User: The target is a HigA2-like helix-turn-helix domain-containing protein from Pseudomonadota, possibly just one domain of it, and the binder is a nanobody.

Target: MIEIEEGSKNVYADLGMADAGDMILKAQLVTKIGELIERRKWSKPQVADALDIPQSELSHILCGHFRSMSKAKMLDYLTKLEET

Starting nanobody: QVQLVESGGGLVQAGGSLRLSCAASGSTSGILFRGWYRQAPGKQRELVAVINSNGPKHYADSVEGRSTISSDNAKNTVYLQLSSLKPEDTAVYYCNALLNYGKRFRYLEGYWGQGTQVTVSS

Co-folded model of the target and the binder:
Amino acid sequence: MIEIEEGSKNVYADLGMADAGDMILKAQLVTKIGELIERRKWSKPQVADALDIPQSELSHILCGHFRSMSKAKMLDYLTKLEET
Amino acid sequence: QVQLVESGGGLVQAGGSLRLSCAASGSTSGILFRGWYRQAPGKQRELVAVINSNGPKHYADSVEGRSTISSDNAKNTVYLQLSSLKPEDTAVYYCNALLNYGKRFRYLEGYWGQGTQVTVSS
């Protein structure tokens, strides 16, 4: 009997990553942050200032370098950006 | 609803190269990832390469160093360039889009193309 599994909903799990659960959540958070920035037409300096972080750190996050970053910190950033 | 259409498959000699294309249409907002899976006869479908909507790319170990995933957002199209092809790369290649929706991105839904056959001969 052959069991066929249709599509995964976690690409990091499909890659065999031990932290796949954390990674998919972080990817969702970064994507939301990016959508918010784009919708509000914010510049990188404006976002970095609002988050009180260096522009270089913001660039690393948006370029996909978020694996070492905690979910709590990413959620904090999203919350800060959602506040008017 | 998202529709995905693959193209670019075919028969190729070992050592050769191939470029697969996946055009997306429909309601494409909310895409978190687009990528390529493949399924060889008698094997489970495996992830080959994926690109996050923010740009980051990830590859399976089996194709690392000989594949490149890229996107053209103006055309809603994702490409997979395979080089140094081997007989073990023979498979049906499926385009996949993973959409995130619902409040605070709680839900994930995957969409699949019909597949395109890649056959690598010695």
């Amino acid at each position: 009997m052959i069991e066929i599994e249709e599509g995964s909903k976690n690409v990091y799990a499909d890659l065999g990553m031990a932290d796949a659960g954390d990674m998919i959540l972080k990817a969702q958070l970064v994507t939301k942050i990016g959508e918010l920035i784009e919708r509000r037409k914010w510049s990188k300096p404006q976002v970095a200032d609002a988050l009180d972080i260096p522009q270089s750190e913001l660039s690393h996050i948006l370029c996909g370098h978020f694996r070492s970053m905690s979910k709590a910190k990413m959620l904090d950033y999203l919350t800060k950006l959602e506040e008017t | 609803q998202v529709q995905l259409v693959e193209s670019g498959g075919g028969l190729v000699q070992a050592g050769g190269s191939l470029r697969l294309s996946c055009a997306a249409s429909g309601s494409t907002s909310g895409i978190l990832f687009r990528g390529w899976y493949r399924q060889a006869p008698g094997k489970q479908r495996e992830l080959v390469a994926v690109i996050n909507s923010n740009g980051p790319k990830h590859y399976a170990d089996s194709v690392e160093g000989r594949s490149t995933i890229s996107s053209d957002n103006a055309k809603n199209t994702v490409y997979l360039q395979l080089s140094s092809l081997k007989p073990e790369d023979t498979a049906v290649y499926y385009c996949n889009a993973l959409l995130n929706y619902g409040k605070r991105f709680r839900y994930l839904e995957g969409y699949w193309g019909q597949g395109t056959q890649v056959t690598v001969s010695s």

Where do they meet?

Model: Mostly on the target's helices, around K9 to L15 and I24 to E35, with further contacts near G64. All three nanobody CDRs and some framework residues take part. Numbering is sequential along each chain, not an antibody scheme. The structures and binding effects, however plausible, are computed rather than measured.

User: Each round mutates the nanobody's baseline, the best design so far. Is binding impaired by N100G?

Model: Not at all; it's predicted to improve, making this the baseline. N100 in CDR3 hydrogen-bonds to target Q28, while glycine makes no lasting contact. However, binder R104 gains contacts with target L78 and T79, and binder F105 with target T31. Glycine's flexibility may let the loop settle better.

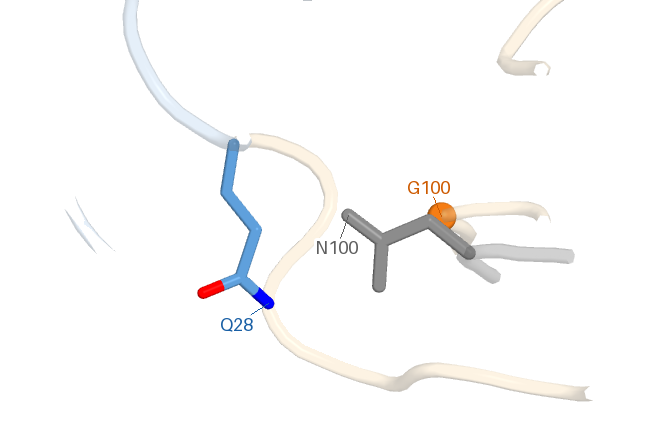
N100G beside target Q28, with the old side chain gray, the new one orange and target residues blue. Here and below, any dashes link polar atoms that lie close in one sampled model; the description keeps to bonds found in a majority of the models.

User: Does R104Q hurt or help?

Model: It hurts predicted binding, so R104 stays. This CDR3 arginine lies against target L78, hydrogen-bonds to T79 and forms a salt bridge with E82. Glutamine trades all that for contact with target L75, probably for lack of reach and charge.

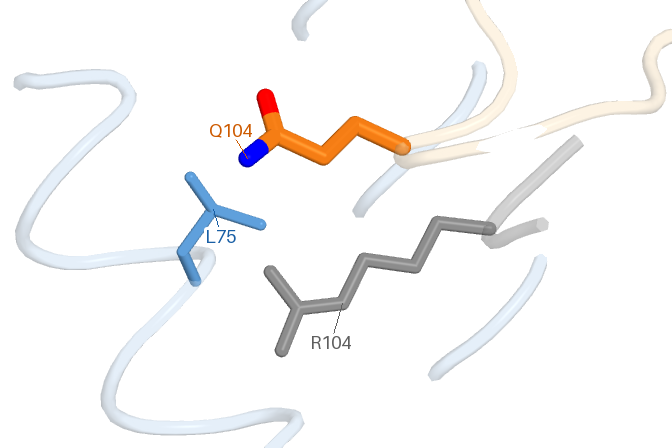
R104Q near target L75, with the old binder laid onto the new pose.

User: Would an L32Y variant lose grip on the target?

Model: Yes, its predicted grip loosens sharply, and it's discarded. L32 in CDR1 rests against target A27, Q28 and T31. With tyrosine, no reliable pose emerges; the ring may be too bulky for that helix face.

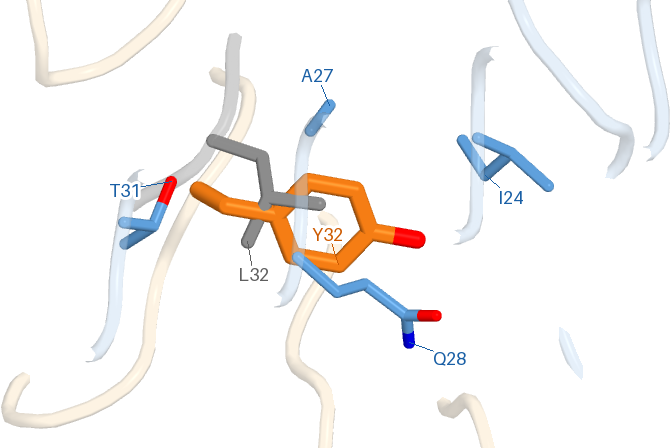
L32Y with target I24, A27, Q28 and T31.

User: How would you describe the impact of I31G with R104K?

Model: Strongly negative in the prediction, so neither is kept. I31 in CDR1 only grazes target T31, whereas R104 engages target L78, T79 and E82. The variant can't be placed with confidence, and either mutation could be responsible.

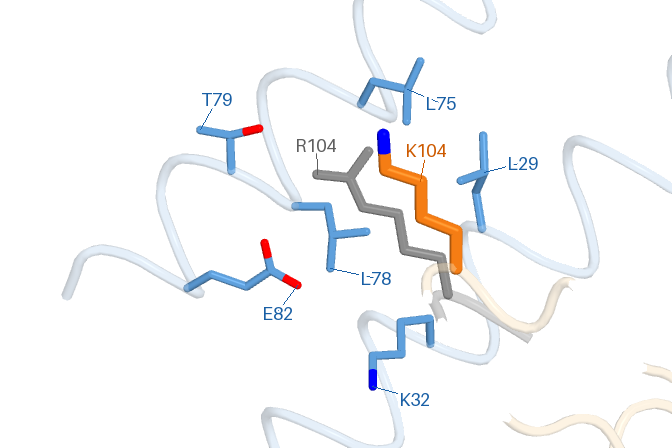
R104K with target residues including L78, T79 and E82.

User: Is binding impaired by F33H plus N52E?

Model: Yes, severely in the model, and both are dropped. F33 in CDR1 covers target V11, Y12 and A27, while N52 in CDR2 brushes target Y12, A27 and F66. No dependable pose remains. Adding polarity and charge beside this hydrophobic patch may be costly, but the two effects can't be separated.

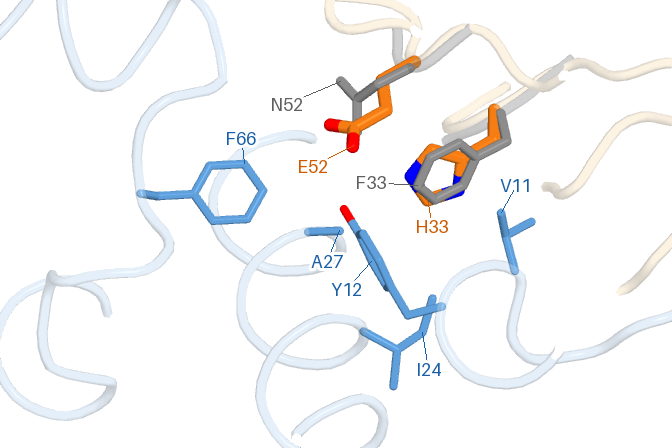
F33H and N52E laid onto the earlier pose, near target V11, Y12, A27 and F66.

User: Say whether L32I with G110S hurts or helps.

Model: The pair is predicted to help, and both enter the baseline. Isoleucine keeps leucine's contacts with target A27, Q28 and T31. In CDR3, G110 skims target K9, and serine skims S8 too. Binder R104 also packs against target E82. These small shifts don't reveal which mutation matters.

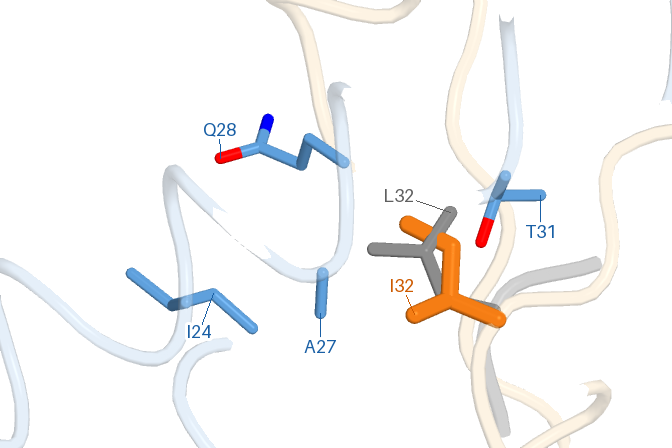
L32I with target I24, A27, Q28 and T31.

User: Would R106Q cost the nanobody its grip?

Model: No, its modelled grip tightens, so Q106 is carried forward. R106 in CDR3 has a backbone hydrogen bond to target Q28, which glutamine hardly touches. Meanwhile, binder K103 and L108 gain backbone hydrogen bonds to target K32 and K9, respectively. Removing a positive charge may ease the loop's approach to those lysines.

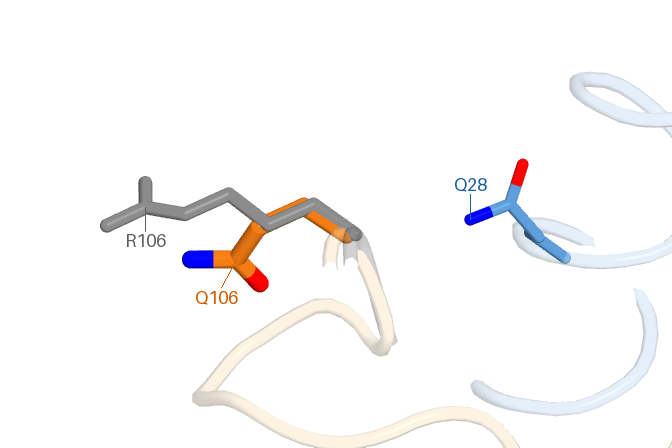
R106Q beside target Q28.

User: What is the impact of N54Q together with R104K?

Model: Negligible, the predictions suggest, so the baseline stands. Position 54 in CDR2 shifts from target L62 to V30. Lysine at 104 lies against target L75 and L78 without arginine's bonds to T79 and E82. Its tolerance here casts suspicion on I31G in the earlier pair, though the backgrounds differ.

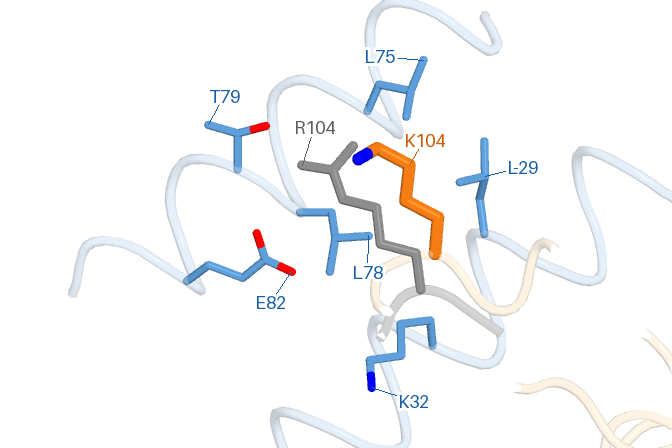
R104K with target residues including L75, L78, T79 and E82.

User: Is binding impaired by L108Q?

Model: Yes, predicted binding weakens, and L108 is retained. This CDR3 leucine packs against target K9 and Q28, with a backbone hydrogen bond to K9. Glutamine offers only a hydrogen bond to Q28, which apparently can't replace the nonpolar contact.

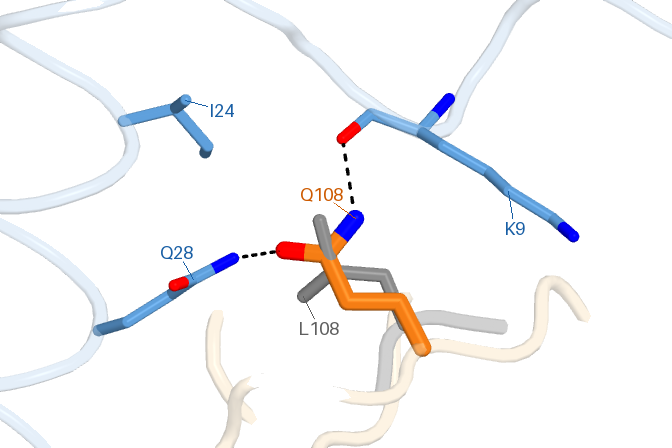
L108Q with target K9, I24 and Q28.

User: Does N54D hurt or help?

Model: It's predicted to hurt badly and is set aside. N54 rests on target L62, but aspartate leaves the complex without a credible pose. The two side chains are nearly the same shape, so the likely problem is a negative charge against a largely nonpolar surface.

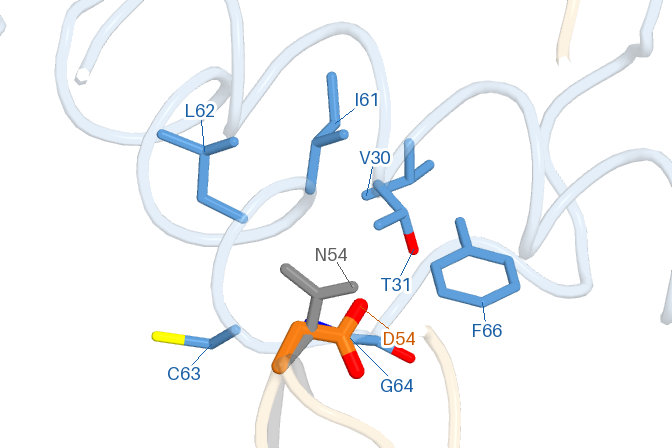
N54D laid onto the earlier pose, near target V30, L62, C63 and G64.

User: If H58F were made, would the grip loosen?

Model: No, the computed grip stays about the same, and the baseline keeps H58. Either ring at this CDR2 position lies against target L15. Extra contacts elsewhere, from binder N54 to target C63 and binder L108 to target I24, bring no clear benefit.

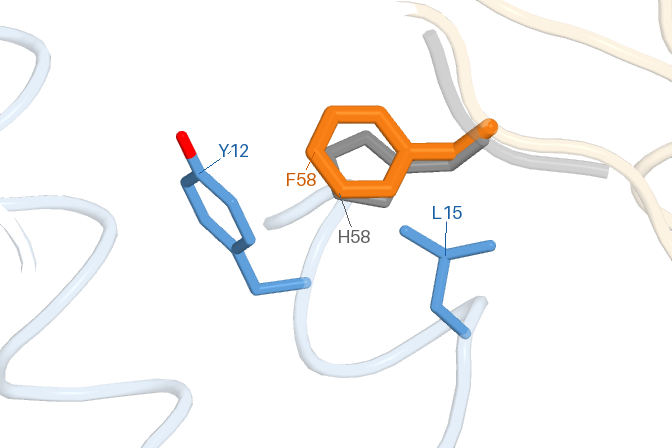
H58F with target Y12 and L15.

User: How would you describe the effect of F105L?

Model: Very negative, by prediction, so F105 remains. This CDR3 ring spans target T31, K32 and E35, and its backbone hydrogen-bonds to Q28. Leucine keeps that bond and touches Q28 and K32, but loses T31 and E35. CDR2's contacts with target L62 and G64 also go, suggesting that the ring steadies the wider interface.

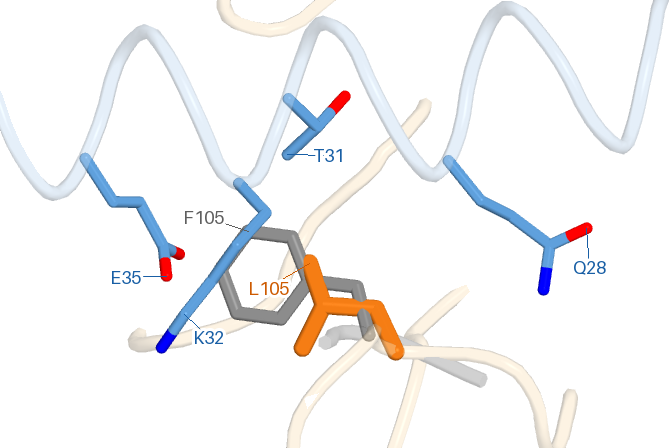
F105L with target Q28, T31, K32 and E35.

User: Does F33L impair binding?

Model: Yes, in the model, and it isn't adopted. Leucine still touches target V11 and Y12, as phenylalanine does. However, binder Y37 stops packing on target D14, and binder E109 loses a salt bridge to target K9. The smaller side chain may support its neighbours less well.

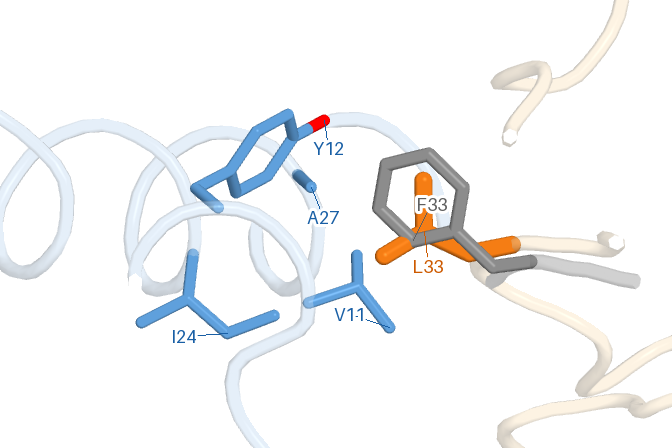
F33L with target V11, Y12, I24 and A27.

User: Say whether F105V hurts or helps.

Model: It hurts predicted binding heavily, leaving the baseline unchanged. Valine touches target Q28 and K32, but lacks the ring's contacts with T31 and E35 and the backbone bond to Q28. Hydrophobicity alone seems insufficient without a broad side chain.

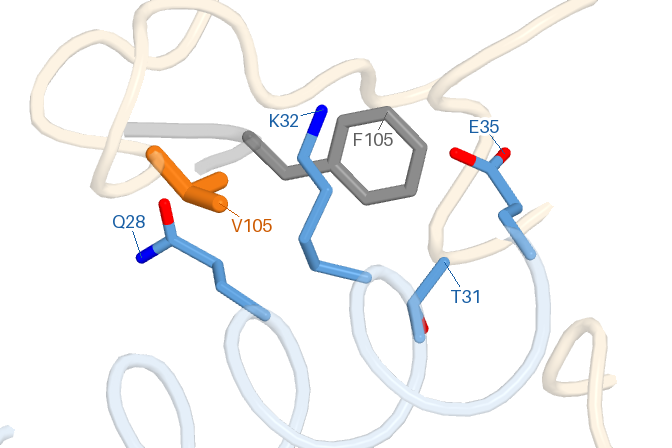
F105V with target Q28, T31, K32 and E35.

User: Would an N54L variant lose grip?

Model: No, its grip is expected to tighten, and it becomes the baseline. Leucine exchanges asparagine's contact with target L62 for V30 and G64. Binder N52 gains a hydrogen bond to target T31, while binder F33 and L47 reach target A27 and V11, respectively. A nonpolar side chain plausibly suits this patch, consistent with aspartate's poor showing.

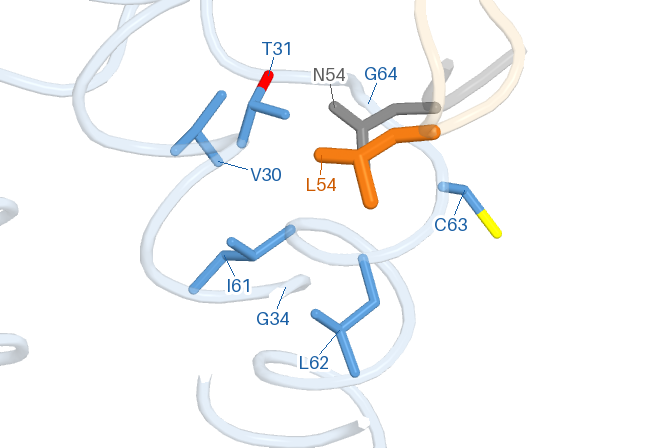
N54L with target residues including V30, L62 and G64.

User: And the impact of I32Q?

Model: Most likely very negative, according to the model, so I32 stays. Glutamine still meets target Q28 and T31 but loses A27, and binder N52's hydrogen bond to target T31 disappears. Together with tyrosine's result, this suggests a preference for compact aliphatic side chains.

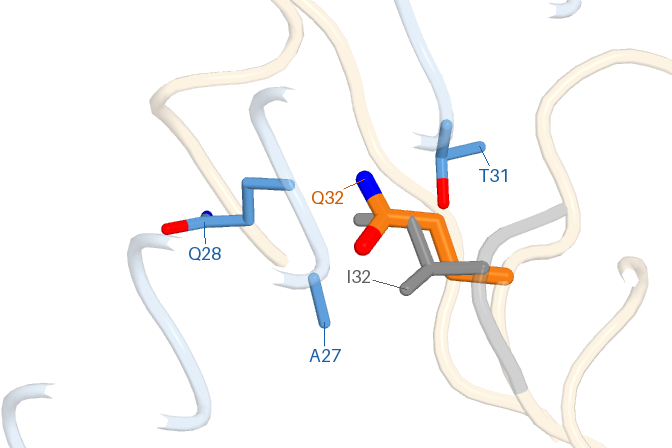
I32Q with target A27, Q28 and T31.

User: Is binding impaired by L108A?

Model: Yes, it's predicted to weaken, and leucine is kept. In this baseline L108 leans on target Q28. Alanine gives that up and makes a backbone hydrogen bond to target K9. As with glutamine, a hydrogen bond seems a poor substitute for leucine's nonpolar bulk.

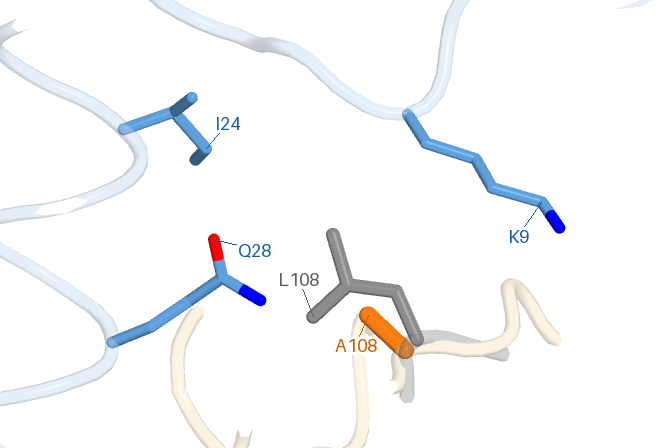
L108A with target K9, I24 and Q28.

User: Does N96Y combined with F105E hurt or help?

Model: It greatly hurts computed binding, and neither is carried forward. N96 in CDR3 has no persistent contact, while tyrosine touches target S8 and V11 and hydrogen-bonds to S8's backbone. Glutamate at 105 loses the ring's hold on target Q28, T31, K32 and E35. Earlier replacements make F105E the likelier cause, but N96Y isn't tested alone.

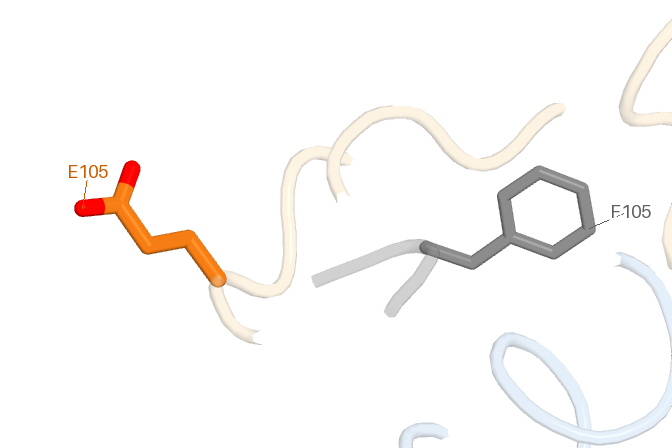
F105E with the old binder laid onto the new pose, and no target residue close enough to draw.

User: Would F33V loosen the grip?

Model: Yes, the predicted grip loosens, so F33 stays. Phenylalanine reaches target V11, Y12 and A27, and valine only V11. Binder H58 also loses target Y12. Like leucine, valine is probably too small to fill this patch.

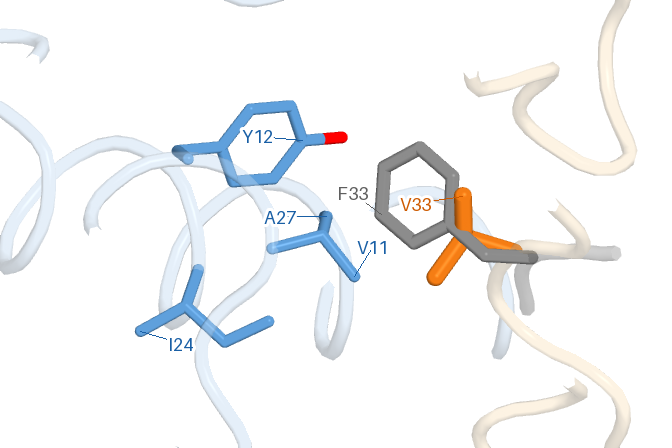
F33V with target V11, Y12, I24 and A27.

User: Which design comes out best overall?

Model: The one carrying L32I, N54L, N100G, R106Q and G110S. It's predicted to bind far better than the starting nanobody, with a confidently modelled interface.

Final nanobody: QVQLVESGGGLVQAGGSLRLSCAASGSTSGIIFRGWYRQAPGKQRELVAVINSLGPKHYADSVEGRSTISSDNAKNTVYLQLSSLKPEDTAVYYCNALLGYGKRFQYLESYWGQGTQVTVSS

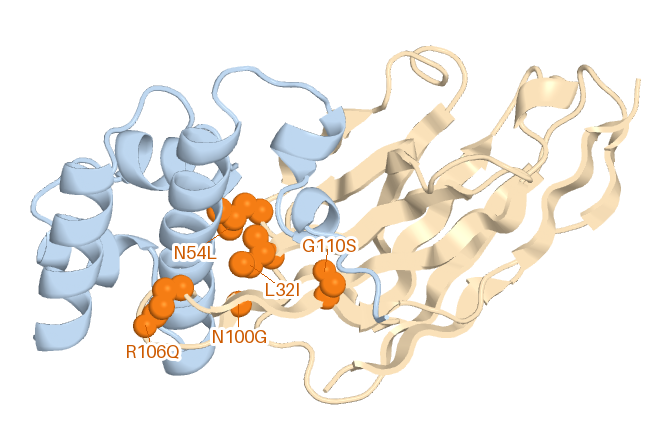
The final complex, with the target pale blue, the binder pale orange and side chains that differ from the start as orange spheres.

User: So what does this target want from a binder?

Model: The predictions favor close nonpolar packing along the target's A27 to E35 helix face. That means phenylalanine at binder position 105 across target Q28, T31, K32 and E35, isoleucine or leucine at 32, and leucine at 108 against target Q28. They also favor phenylalanine at binder 33 over target V11, Y12 and A27, and leucine at 54 against target V30 and G64.

At binder 104, a long, positively charged side chain appears suitable; the final arginine lies along target L29, L75 and L78. Glycine at 100 and glutamine at 106 are favored despite little direct contact, and 58 accepts histidine or phenylalanine. Framework Y37 and L47 contact the target's V11 to L15 stretch, though neither is varied.

The predictions argue against smaller side chains at binder 33, 105 or 108, tyrosine at 32, aspartate at 54, and glutamine at 32, 104 or 108. A new hydrogen bond doesn't reliably repay lost packing here.